The target is a STAS-like domain-containing protein from a Hyphomicrobiales bacterium, possibly just one domain of it. Its site is a helical surface mixing leucines and threonines with charged residues.

Target sequence: MIRVLDIVPSADTTEQGLALLTHLLRGLRQEGDVVISFDGLRTATPSFVNASFVELLRDYPLEEIKRRVKVVKSTRLINEVIKERLFREAKLRAA

Starting nanobody (VHH): QVQLVESGGGLVQAGGSLRLSCAASGYIDSDYTIGWFRQAPGKEREGVAAMYIGFGFALYADSVKGRFTISRDKGKNTVYLQMDSLKPEDTATYYCAAGRGFLAPKGYSQWGQGTQVTVSS

Both chains are numbered sequentially, not by an antibody scheme. All structures and binding effects here were computed rather than measured. Each trial modified the best design so far, called the template.

Trial 1 was Y52R+L103W. In CDR2, Y52 had rested against and hydrogen-bonded to target R58; in CDR3, L103 had touched target R29 and bonded through its backbone to target D59. Predicted affinity rose sharply, making this the template. R52 formed a salt bridge with target E55, despite lying near the positive R58, and W103 kept the leucine's contacts. The new charge pair or the broader ring against R29 could have been responsible.

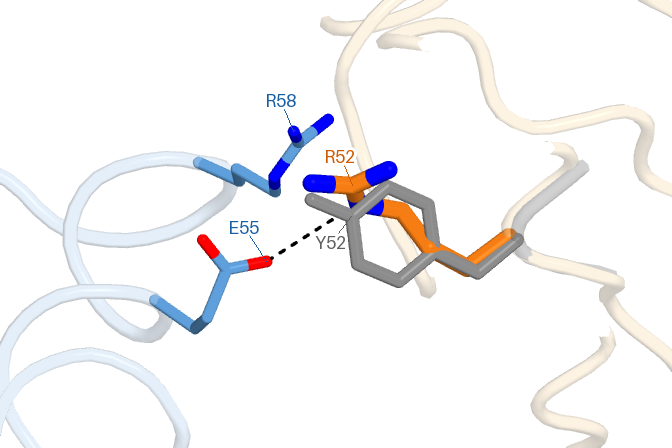
Y52R beside target E55 and R58, with the old side chain gray, the new one orange and target residues blue. Each close-up shows one of several predicted models, with close polar atoms joined by dashes; the description keeps to bonds found in a majority of the models.

Trial 2 tried D31Y+G101W. D31 in CDR1 had made a salt bridge and backbone hydrogen bond with target R58, while G101 in CDR3 had only grazed target R58 and D59. The modelled interface deteriorated badly, leaving no reliable binding mode. Tyrosine removed a complementary charge, and tryptophan may have crowded the loop.

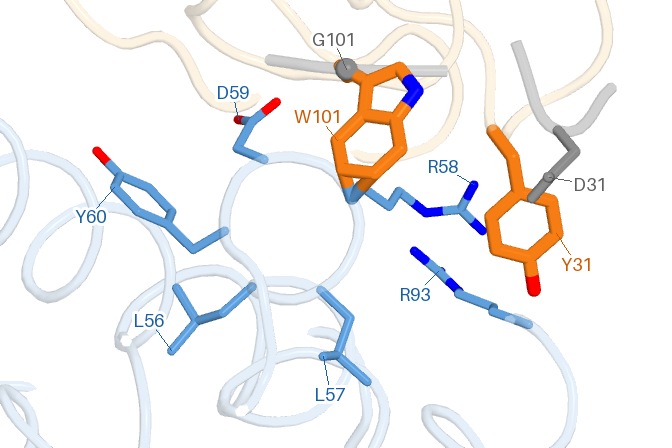
D31Y and G101W with the target stretch from L56 to Y60, and R93.

Trial 3 combined R52E+F102R. R52 had paired with target E55, and F102 in CDR3 had nestled among target L21, L25, E55 and R58. Predicted affinity fell steeply, and the nanobody could not be placed with confidence. Plausibly, glutamate repelled E55 and arginine suited the leucines poorly.

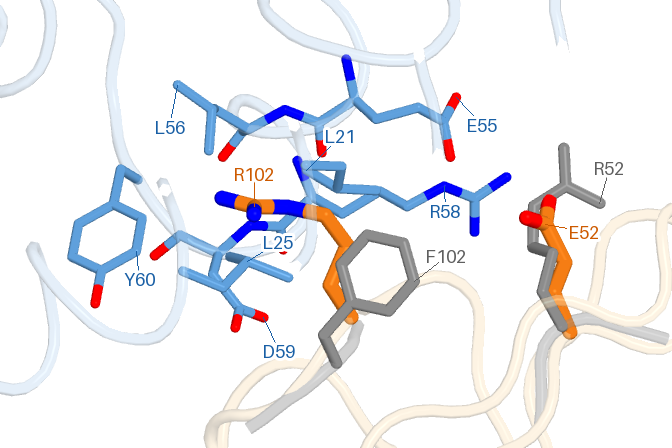
R52E and F102R laid onto the template's pose, near target L21, L25, E55 and R58.

Trial 4, R52K+L59Y, altered the same salt-bridging arginine and a CDR2 leucine lying against target T22 and L25. Predicted affinity decreased greatly, with no trustworthy pose. Lysine kept the charge, so its shorter reach or the tyrosine's bulk may have been the problem.

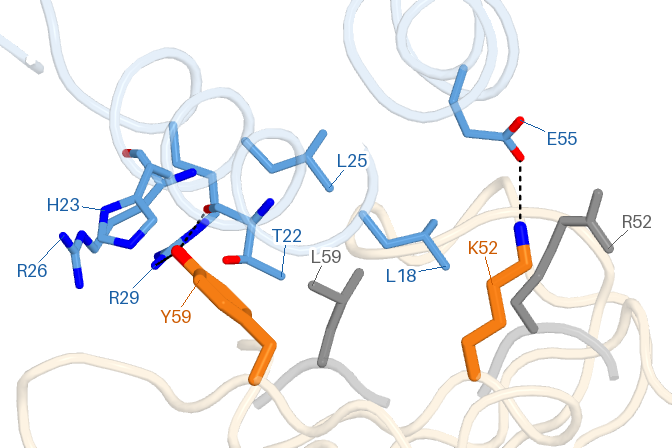
R52K and L59Y with target residues including T22, L25 and E55.

Trial 5 revisited those positions, and their contacts with target E55, R58, T22 and L25, through R52M+L59H. The modelled interface deteriorated severely, and placement was again uncertain. Methionine could not form the salt bridge, and histidine probably matched L25 less well than leucine had.

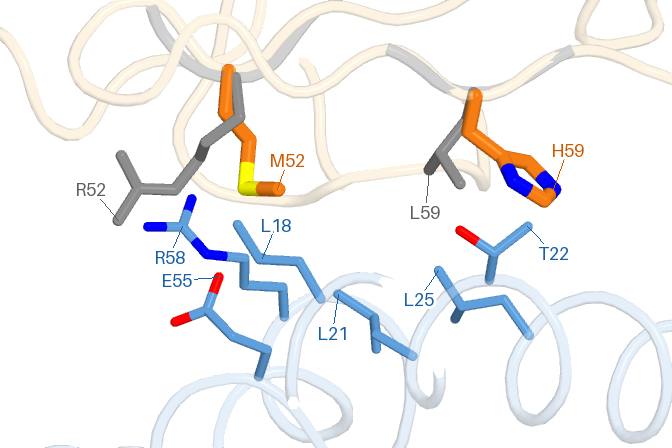
R52M and L59H overlaid on the template's pose, near target T22, L25, E55 and R58.

Trial 6 introduced G54K+A104N. G54 in CDR2 had no consistent target contact, and A104 in CDR3 had a backbone hydrogen bond to target D59. Predicted affinity increased, and both changes were carried forward. N104 kept that bond and also leaned against D59, which may have steadied the loop. K54 made no lasting contact, though an indirect contribution remained possible.

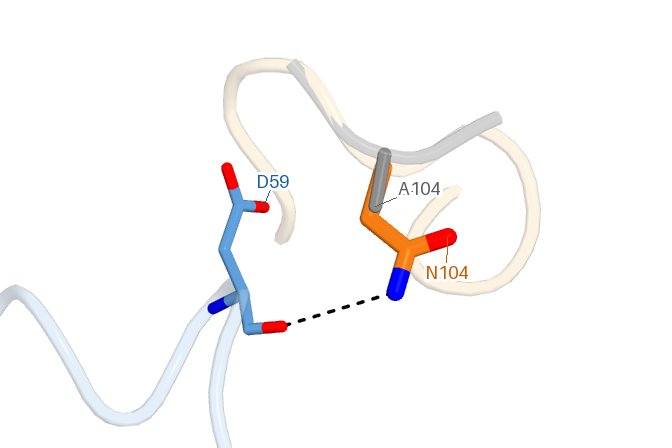
A104N beside target D59.

Trial 7 was F55Y+W103L. F55 in CDR2 had covered target T14 and L18, and W103 had lain against target R29. Predicted affinity fell a long way. Both replacements kept their partners, but binder L59 lost target T22, while framework D62 gained a salt bridge to R29. The contacts did little to explain so large a drop.

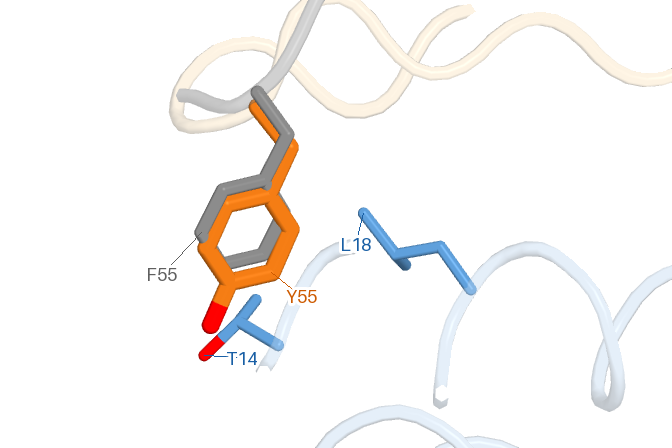
F55Y next to target T14 and L18.

In trial 8, F57Y+N104G changed a CDR2 ring touching target L18 and L21, and the asparagine against target D59. The modelled interface deteriorated drastically, with no dependable pose. Glycine may have loosened CDR3, but its effect could not be separated from the tyrosine's.

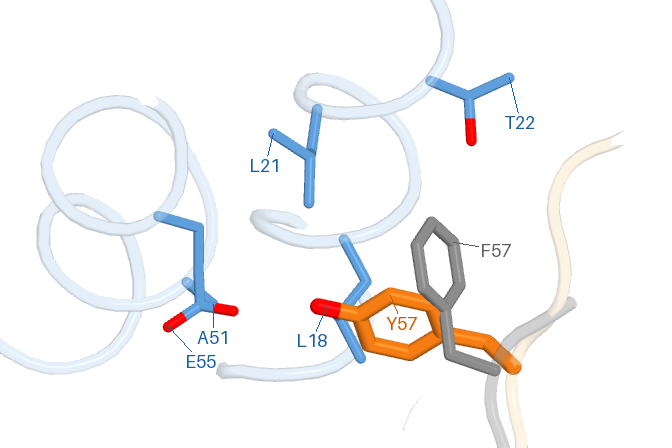
F57Y placed on the template's pose, near target L18, L21 and T22.

Trial 9, W103L+N104R, replaced the neighbours that had contacted target R29 and D59. Predicted affinity decreased substantially. L103 retained the tryptophan's partners, and R104 bonded to the backbone of target D59 and reached target Y60. The bond from position 104's own backbone disappeared, so that loss or the smaller residue at 103 could have mattered.

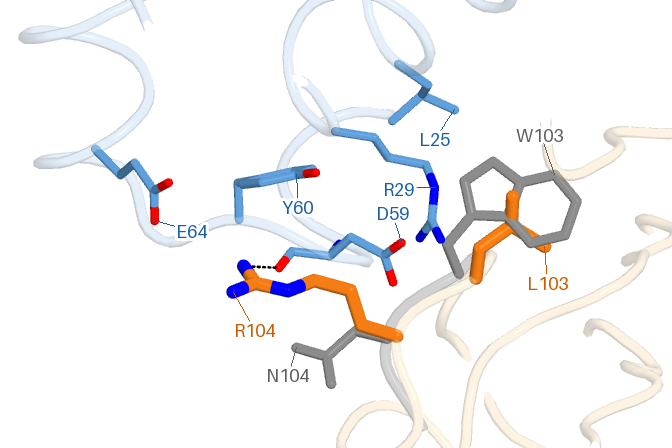
W103L and N104R with target residues including R29, D59 and Y60.

Trial 10 paired G101S+F102H. G101 had brushed target R58 and D59, and F102 had occupied the patch around target L21 and L25. Predicted affinity fell heavily. S101 hydrogen-bonded to target D59 and H102 to E55 and D59, but H102 lost L21 and binder N104 lost its hold on D59. The new polar bonds apparently could not compensate.

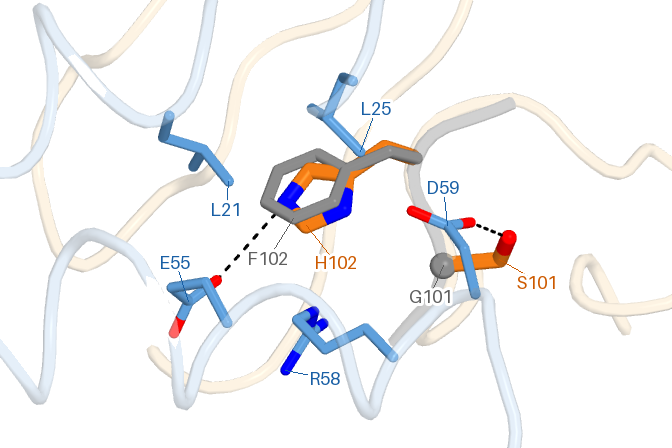
G101S and F102H among target L21, L25, E55, R58 and D59.

Trial 11 tested R52H+F57S, at the arginine paired with target E55 and the ring spanning target L18 and L21. The modelled interface deteriorated markedly. H52 only hydrogen-bonded to target R58, and S57 touched only L18. Both side chains were probably too small to cover this surface.

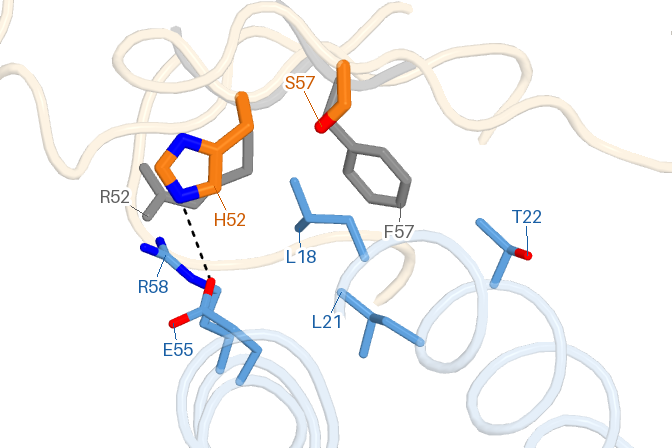
R52H and F57S with target L18, L21, T22, E55 and R58.

Trial 12 was T33A+R100L. T33 in CDR1 had scarcely reached target R58, to which R100 in CDR3 had bonded through its backbone. Predicted affinity decreased steeply, and no convincing pose emerged. Those contacts offered little explanation; the side chains may have supported the loops' shapes.

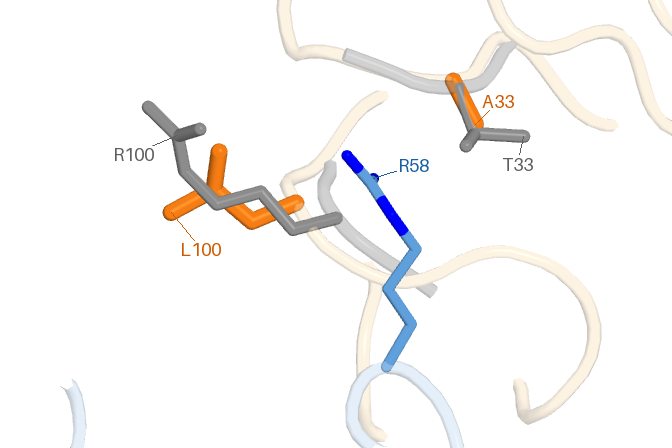
T33A and R100L superimposed on the template's pose, beside target R58.

Trial 13 brought in L59P+R100S. Binder L59 had touched target T22 and L25, and R100's backbone had engaged target R58. Predicted affinity fell. S100 preserved that bond, but P59 reached only L25. Binder F57 picked up T22 and L25, and framework G47 bonded to target R29, suggesting a shift that did not make up for the changes.

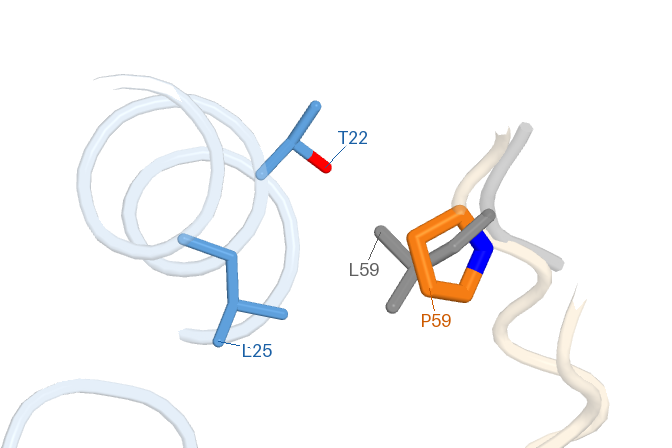
L59P beside target T22 and L25.

Trial 14, F57R+F102T, replaced the rings that together covered target L18, L21 and L25. The modelled interface deteriorated profoundly, and the pose became unreliable. A charged side chain and a small polar one were likely poor partners for these leucines.

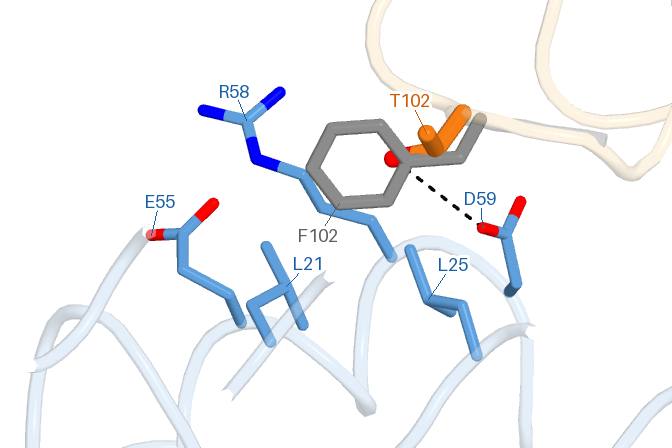
F102T with target L21, L25, E55, R58 and D59.

Trial 15 made D31E+F55Y, where D31 had paired with target R58 and F55 had covered target T14 and L18. Predicted affinity was essentially unchanged, and the template stayed. Both replacements kept those contacts, although binder R100 now sat near the like-charged R58. This apparent tolerance of Y55 pointed to W103L as the likelier cause of the drop in trial 7.

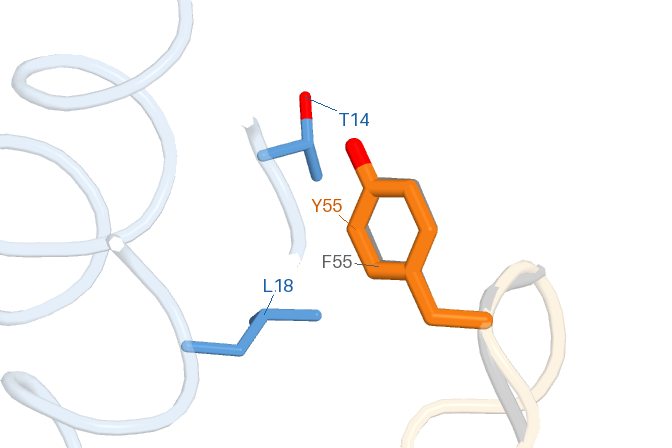
F55Y against target T14 and L18.

Trial 16, R52Y+W103L, restored the starting residues at positions that had contacted target E55, R58 and R29. Predicted affinity decreased. Y52 touched E55 and hydrogen-bonded to R58, but the salt bridge to E55 was gone, and L103 offered R29 less surface. Either could explain the decline, despite binder D62 again pairing with R29.

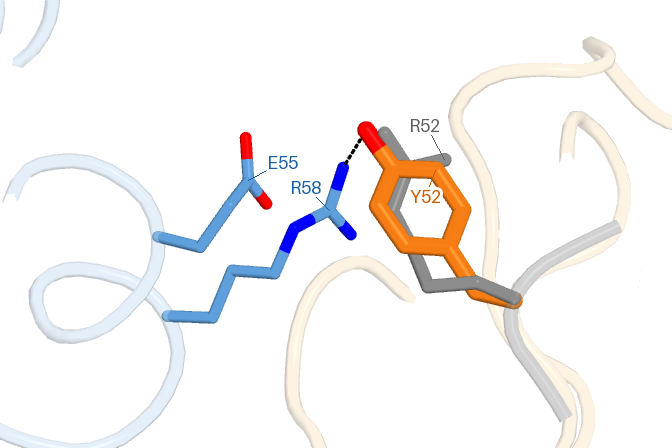
R52Y beside target E55 and R58.

Trial 17 applied F102Y+W103L to the rings facing target L21, L25, E55, R58 and R29. Predicted affinity fell considerably. Y102 kept the leucine contacts and hydrogen-bonded to E55, while L103 still touched R29. Since W103L had accompanied other declines, the tyrosine's own effect remained unclear.

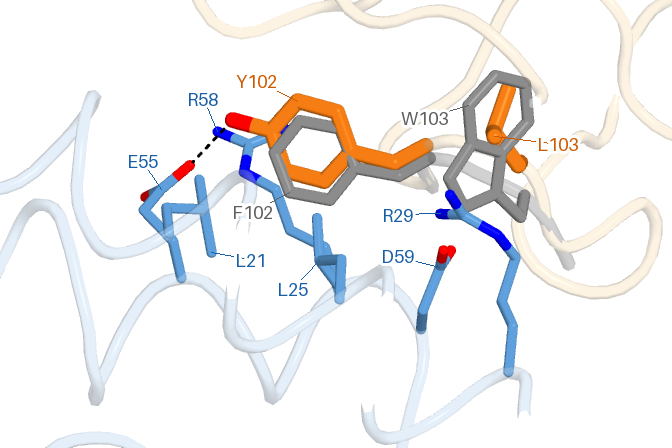
F102Y and W103L with target L21, L25, R29, E55, R58 and D59.

Trial 18 was R52W+F57Y. R52 had contacted target E55 and R58, and F57 target L18 and L21. The modelled interface improved, giving a new template. W52 gave up the salt bridge but spanned L18, E55 and R58. Y57 kept both leucines and hydrogen-bonded to target T22, including its backbone, and binder T33 gained a bond to R58. Broader coverage, the new bonds or relief of repulsion from R58 may have helped. In hindsight, N104G was the stronger suspect in trial 8.

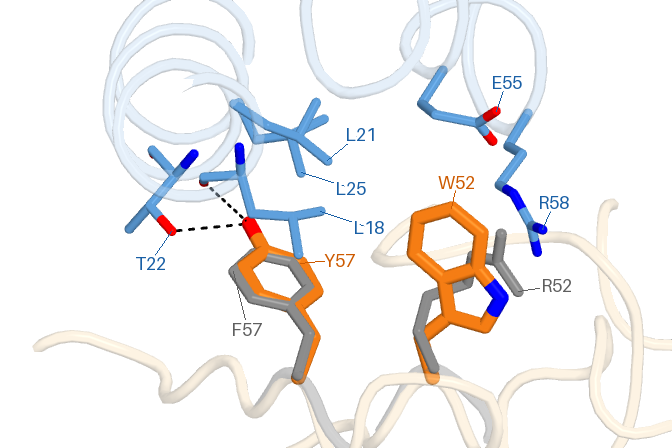
R52W and F57Y among target L18, L21, T22, L25, E55 and R58.

That design was the best overall, with a confidently modelled interface and predicted affinity far above the start. It carried Y52W+G54K+F57Y+L103W+A104N.

Final sequence: QVQLVESGGGLVQAGGSLRLSCAASGYIDSDYTIGWFRQAPGKEREGVAAMWIKFGYALYADSVKGRFTISRDKGKNTVYLQMDSLKPEDTATYYCAAGRGFWNPKGYSQWGQGTQVTVSS

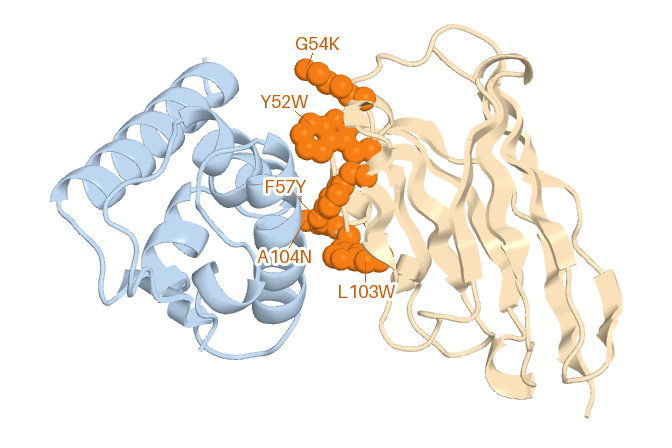
The final complex, target pale blue and binder pale orange, with side chains that differ from the start as orange spheres.

For this target, the predictions favored nonpolar cover over its L18, L21 and L25, supplied by binder W52, F55, Y57, L59 and F102. Position 52 did best with tryptophan or arginine, and tyrosine appeared acceptable at 55. Around that core, they favored an acid at binder 31 for target R58, a hydroxyl-bearing ring at 57 for T22, tryptophan at 103 against R29, and asparagine at 104 beside D59, with CDR3's backbone bonds intact.

They disfavored designs with small or charged residues at 57 or 102, or with replacements for binder L59, G101, R100 or W103, even when new hydrogen bonds formed. Because every change was made in a pair, these preferences for individual positions remain inferences.